Researcher: The target is S-adenosylmethionine decarboxylase proenzyme from Pseudomonadota: MKGSSFLENVSSGNVQMRTQDTQPRRIDSVSDDRFLTVGTESFAGIHLLLDLWDASGLDDADLIERALRDSIKIAGASLLHIHLHHFTPSGGISGIAVLAESHISIHTWPERGYAAIDLFMCGDTHPELAVPVLKNAFGSSRAEVTNFQRGKVS

The starting minibinder is: GVKEKVRKIVEKAFEKADEMLKKNPSLESVEAILTSDPNEGEFEYITYKEVTEIVYDVLKGKYDFILMKQKDENGNPMYILTIYRKKQ

Modelled complex:
């Protein structure tokens, strides 16, 4: 098959391959109070639940802060405040980044190589672009993402 | 059962991804969009956890992955499986 060099639509019924970077999801309009419209759906924001497995650096506060700041930037959000709480020296870190567009939170279990992260963002933002950034920042080999529309009105 | 059908879908995605990554060493990752056969609806009858376990088993540690559950234009569940080269 000749084709687009890095976007390959392999017609196999249940599997379609592509090589392009993740495209930002479509947003048709954003209201003054930051509700989103996509097609016929209108809602307050997107909430991603991200589970990172086999991750490292989960007790490194500097790494976590850099990962959060990088995620905020690529998602197109604005940081207002960030706080990281270290549990006991052998424990994990719990943190929150407060955004003009809502928040990102993280809680880590270094001894399990696991991080629980949630990204909730309203307005003209793309939290889905942060998922590869977070995976790569912590060297996770397995990332699981669940996506929710919050505050759906239509 | 449905797990066997989903496993075949994931195995097909792995085979194609492995081939594409071997063919182009400059690619860091490839995406596999996984949808149900319209007549079967496989992804309506399997949990996210079960799909993740199948992916983990099929990849056998050769690649890292991100698995994202989504809905298609008709509201039916589908998955995007992004397969990554392991970092050295």
């Amino acid at each position: 098959m000749k084709g687009s060099s890095f976007l390959e639509n392999v017609s196999s019924g249940n599997v379609q391959m592509r090589t392009q970077d993740t495209q930002p999801r479509r947003i048709d309009s954003v209201s003054d109070d930051r509700f989103l419209t996509v097609g016929t759906e209108s809602f307050a924001g997107i909430h991603l639940l991200l589970d990172l497995w086999d991750a490292s650096g989960l007790d490194d506060a500097d790494l976590i802060e850099r990962a959060l700041r990088d995620s905020i930037k690529i998602a197109g959000a604005s940081l207002l405040h960030i706080h990281l709480h270290h549990f006991t020296p052998s424990g994990g870190i719990s943190g929150i980044a407060v955004l003009a567009e809502s928040h990102i939170s993280i809680h880590t279990w270094p001894e399990r190589g696991y991080a629980a992260i949630d990204l909730f963002m309203c307005g003209d933002t793309h939290p889905e672009l942060a998922v590869p950034v977070l995976k790569n920042a912590f060297g996770s080999s397995r990332a699981e993402v669940t996506n929710f529309q919050r505050g759906k009105v239509s | 059962g449905v797990k066997e059908k989903v496993r075949k879908i994931v195995e097909k995605a792995f085979e194609k991804a492995d081939e594409m990554l071997k063919k182009n060493p400059s690619l860091e990752s490839v995406e596999a969009i996984l949808t149900s056969d319209p007549n079967e609806g496989e992804f309506e009858y399997i949990t996210y956890k079960e799909v993740t376990e199948i992916v983990y088993d099929v990849l056998k540690g050769k690649y890292d992955f991100i698995l994202m559950k989504q809905k298609d234009e008709n509201g039916n569940p589908m998955y995007i499986l992004t397969i990554y080269r392991k970092k050295q």

Modeller: All structures and binding effects described here are computed predictions, not laboratory measurements.

Researcher: Is I33V in the binder a gain-of-affinity substitution?

Modeller: No, predicted affinity is about the same. I33, on the binder's first strand, pairs its backbone with target Q16 and rests against Q16 and R18. The shorter valine loses the side-chain contact with Q16 but keeps the rest, which suggests the extra methyl group matters little. The starting design remains the template, the best design so far, on which each candidate is built.

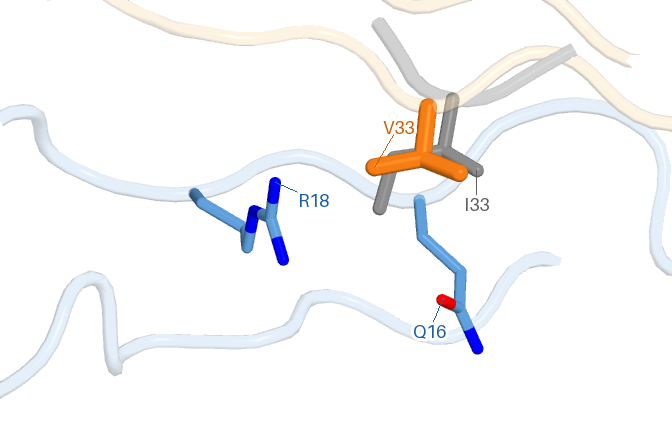
I33V beside target Q16 and R18, with the old side chain in gray, the new one in orange and target residues in blue. Throughout, dashed lines are the polar contacts of just the one model drawn; only those that persist from model to model count as bonds in the text.

Researcher: Is the I66F candidate better, worse or the same as the template for binding?

Modeller: Far worse, by prediction. I66, on the binder's second strand, nestles against target V131, K135 and A143, where a helix lies beside a strand. With phenylalanine, the binder cannot be placed reliably, so its new contacts are unknown. A rigid aromatic ring may be too bulky for that space. I66 stays.

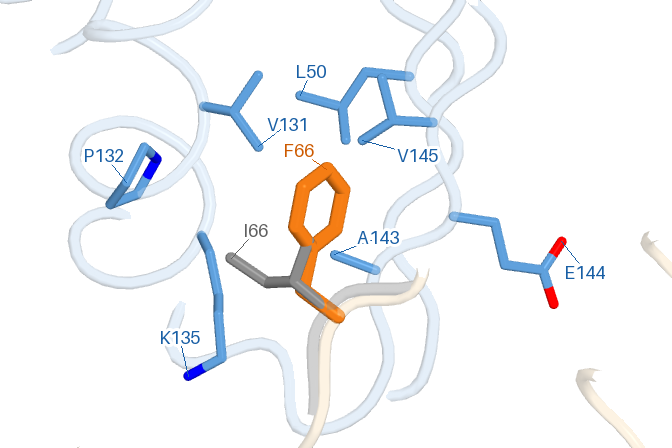
I66F laid onto the earlier design's pose, with target L50, V131, P132, K135, A143, E144 and V145.

Researcher: How would E53D change the interaction with the target?

Modeller: It is predicted to strengthen it. E53, on the binder's second helix, has no consistent partner, whereas aspartate forms a salt bridge with target R142. Binder Y56 also comes to lie against R142, and binder V30 against target M17. The shorter side chain plausibly holds its charge in a better place for the arginine. E53D joins the template.

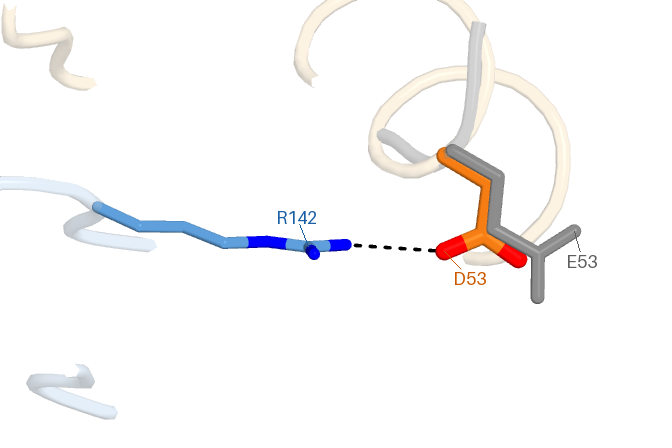
E53D with target R142.

Researcher: How does T35S change the binder's engagement with the target?

Modeller: It leaves modelled engagement essentially unchanged. This binder loop residue keeps its backbone pairing with target N14, although a further hydrogen bond to N14 disappears, as does the contact between binder V30 and target M17. Either small hydroxyl residue seems able to support the pairing. The template keeps T35.

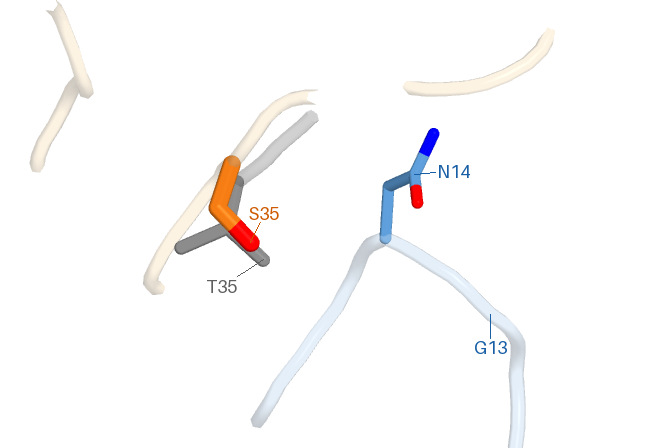
T35S near target G13 and N14.

Researcher: Does L67W raise affinity?

Modeller: No, it sharply reduces predicted affinity. Position 67, on the binder's second strand, retains its backbone hydrogen bonds with target A143 and V145. The losses lie elsewhere: binder Y48 parts from target E144 and V145, and binder I33 no longer leans on target Q16. The large indole may displace neighbouring parts of the interface even though the strands stay paired. L67 is retained.

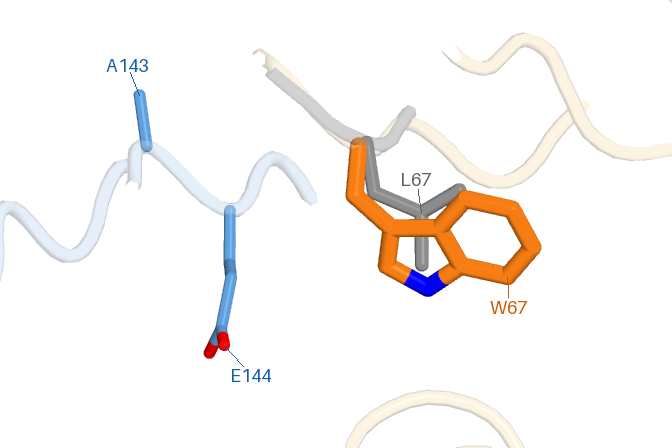
L67W alongside target A143 and E144.

Researcher: Does E42L bind better than the template, worse or the same?

Modeller: About the same in the predictions. In this binder loop, glutamate only grazes target N14, and leucine only grazes S12. Binder I9 shifts from target N14 to V10 and G13, and binder K12 gains a salt bridge with target E8. Meanwhile, binder A13 and V30 lose touch with target V15 and M17, respectively. These changes may offset one another, and E42 stays.

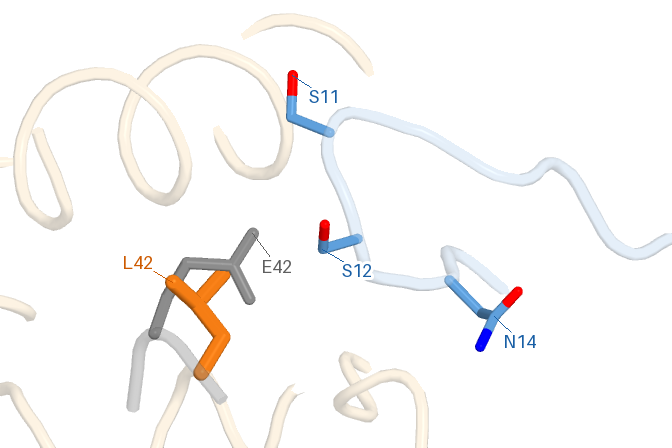
E42L with target S11, S12 and N14.

Researcher: What would T52S do to the interaction?

Modeller: It is expected to strengthen it. T52, on the binder's second helix, hydrogen-bonds to target R142 and E144 and sits against E144. Serine preserves all of that and adds a hydrogen bond from its backbone to R142. Removing the methyl group while keeping the hydroxyl may let the helix settle more comfortably against the target strand. T52S is carried forward with E53D.

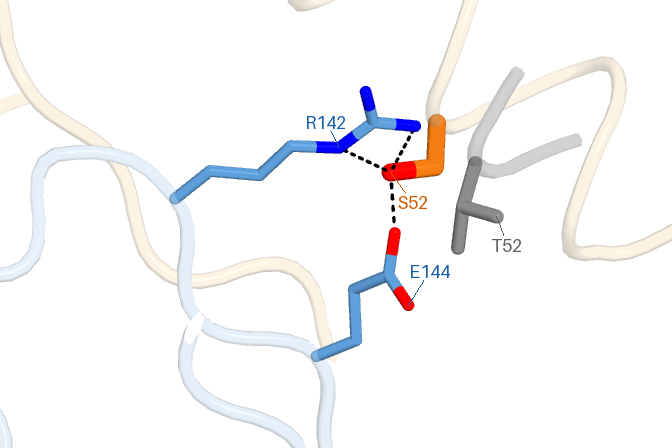
T52S beside target R142 and E144.

Researcher: How does K86L affect engagement?

Modeller: Computed engagement stays about level. K86, in a loop near the binder's end, just brushes target S141, and leucine finds no lasting contact. Binder D64 loses its packing against target K135 but keeps the salt bridge. Position 86 appears peripheral, and the template keeps lysine.

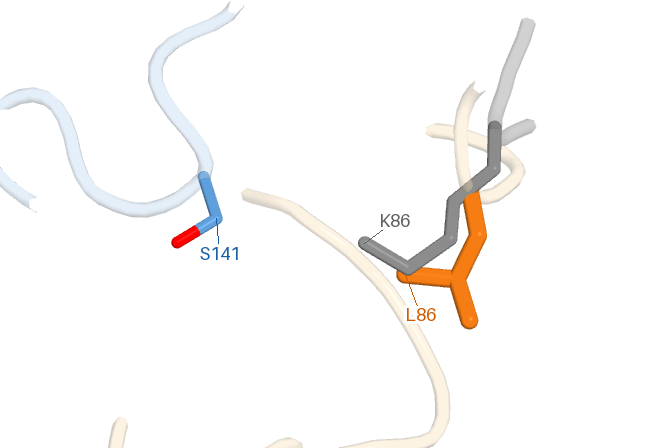
K86L with target S141.

Researcher: Is S29N a gain-of-affinity substitution?

Modeller: No, predicted affinity hardly moves. S29, on the binder's first strand, hydrogen-bonds to target D21, while asparagine has no stable partner. Such a bond may be worth little if water can readily replace it. S29 remains.

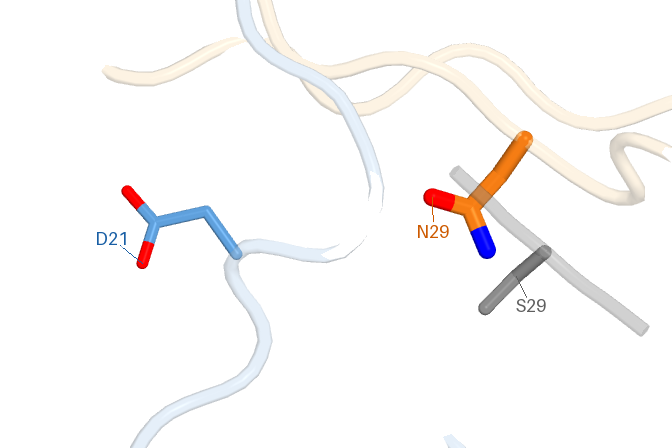
S29N with target D21.

Researcher: How does the T82D candidate compare with the template for binding?

Modeller: It is predicted to be about the same. T82, on the binder's third strand, lies against target D21. Aspartate loses that contact, perhaps through repulsion between like charges, and the backbone bond between binder K69 and target V145 also goes. The contacts do not explain why these losses are tolerated. T82 stays.

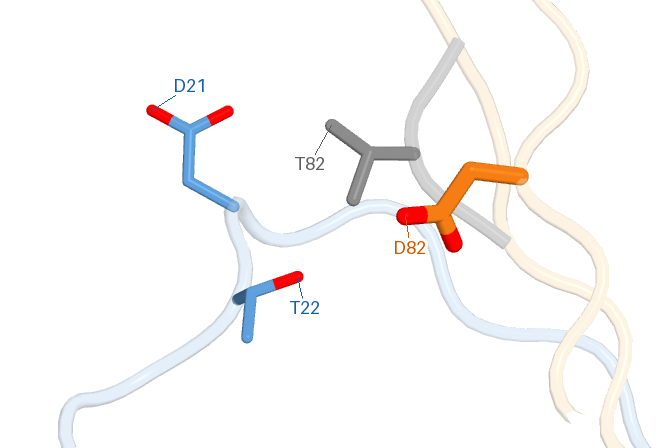
T82D with target D21 and T22.

Researcher: How would Y48R change the interaction?

Modeller: By prediction, it likely wouldn't change its strength. Y48, on the binder's second helix, covers target E144, V145 and T146 and hydrogen-bonds to the V145 backbone. Arginine replaces these contacts with salt bridges to target D51 and E144. Its charge suits those acidic neighbours, but the trade appears even, so the template keeps Y48.

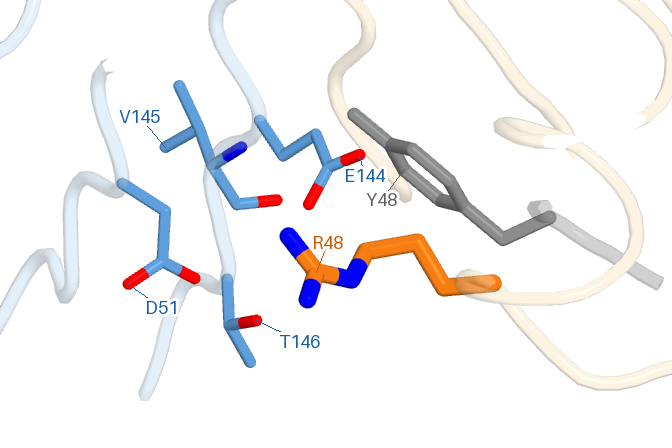
Y48R with target D51, E144, V145 and T146.

Researcher: What does D64L do to the binder's engagement?

Modeller: It greatly weakens modelled engagement. D64, on the binder's second strand, touches target K135 and S141 and forms a salt bridge with K135. Leucine still touches both but cannot pair with the lysine's charge. That points to the carboxylate as the important feature here, and D64 is kept.

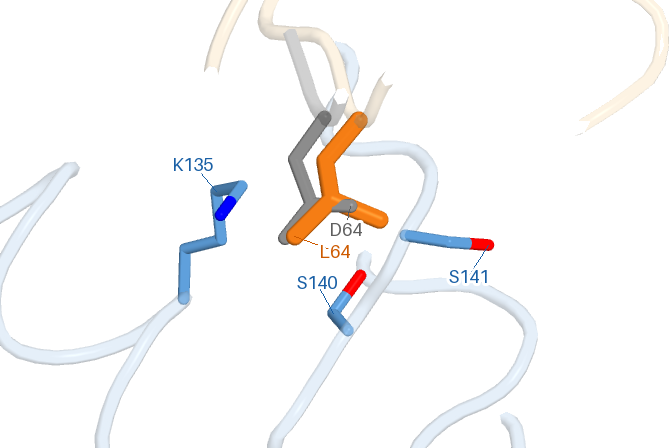
D64L beside target K135, S140 and S141.

Researcher: Does D37S improve affinity?

Modeller: No, computed affinity is essentially unchanged. D37, in a binder loop, skims target S11, S12 and G13. Serine makes a hydrogen bond to target N14, and the backbone of binder T35 gains one too. Extra bonds to this target loop may only just repay the cost of ordering it. The substitution is not carried forward.

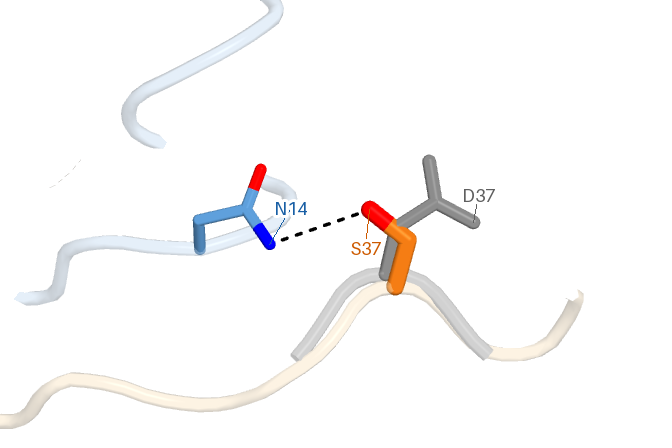
D37S with target N14, the old binder laid onto the new pose.

Researcher: Is Y48L better, worse or the same for binding?

Modeller: Better, according to the predictions. Leucine stays against target E144 but gives up tyrosine's contacts with V145 and T146, including the hydrogen bond. Elsewhere, binder K69 gains a backbone pairing with target N147. A nonpolar side chain more compact than tyrosine or arginine may let the strands pair further along. Y48L enters the template.

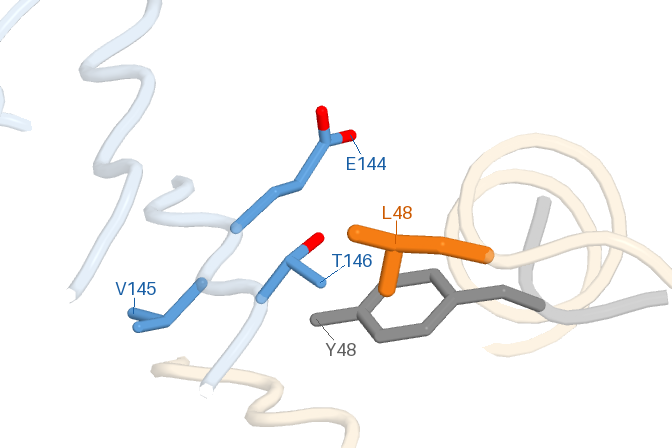
Y48L with target E144, V145 and T146.

Researcher: How would K49H alter the interaction?

Modeller: Its predicted strength would stay much the same. K49, on the binder's second helix, scarcely reaches target R142. Histidine rests against target W53 and hydrogen-bonds to E144, and binder T35 gains a backbone bond to target N14. However, binder K69 loses its pairing with target N147, which may cancel those gains. K49 stays.

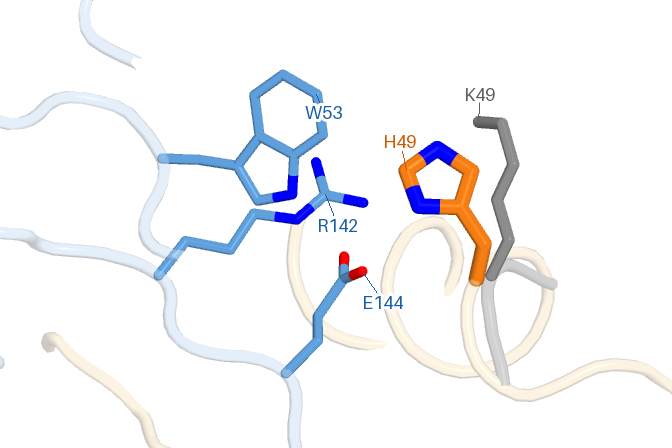
K49H with target W53, R142 and E144.

Researcher: How does Q70I change engagement with the target?

Modeller: It leaves predicted engagement about where it is. At this position on the binder's second strand, both residues make only glancing contact with target N147, so polarity probably matters little. Binder A13 gains a contact with target V15, with no evident benefit. The template keeps Q70.

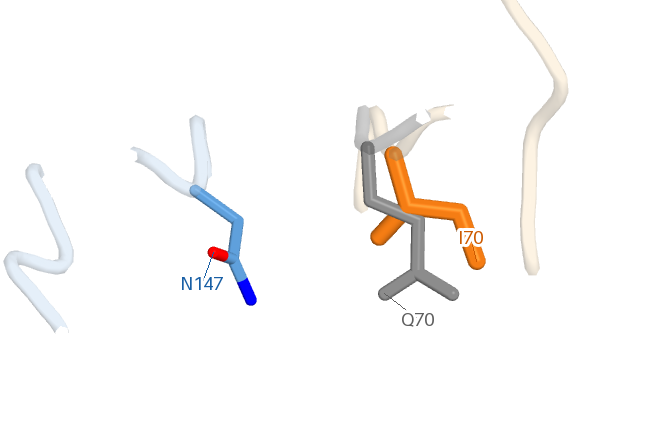
Q70I near target N147.

Researcher: Which design is best overall?

Modeller: Y48L+T52S+E53D, which is predicted to bind far better than the starting design and has a confidently modelled interface: GVKEKVRKIVEKAFEKADEMLKKNPSLESVEAILTSDPNEGEFEYITLKEVSDIVYDVLKGKYDFILMKQKDENGNPMYILTIYRKKQ

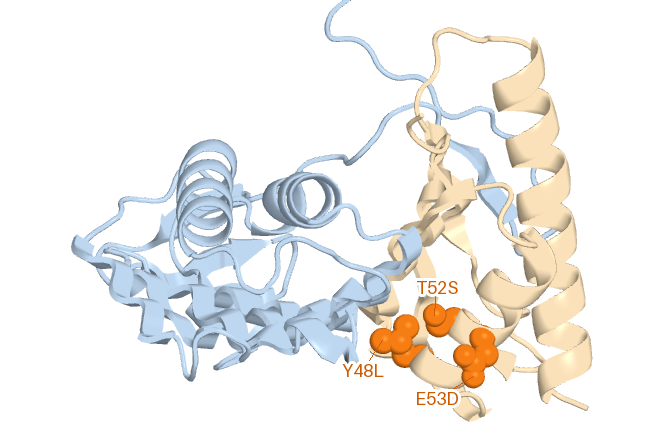
The whole final complex, with the target in pale blue, the binder in pale orange and the side chains of Y48L+T52S+E53D as orange spheres.

Researcher: What does this target want from a binder?

Modeller: The predictions favor backbone pairing along two stretches of the target. Binder E31, I33 and T35 pair with target R18, Q16 and N14, with binder K16, M20 and A32 gathered around target M17. Binder F65, L67 and K69 pair along target S141 to N147.

Around that second stretch, side-chain choice matters most among these candidates. The predictions favor an acidic residue at binder position 64 for target K135, and aliphatic residues at binder positions 66 and 67. On the binder's adjoining helix, they favor a compact leucine at 48 against target E144, a small hydroxyl side chain at 52 for target R142 and E144, and a short acid at 53 for R142.

They argue against bulky aromatics at binder positions 66 and 67, and against exchanging the charge at 64 for a hydrophobic group. The substitutions in the binder's loops make little predicted difference, and a new hydrogen bond or salt bridge does not by itself ensure a gain.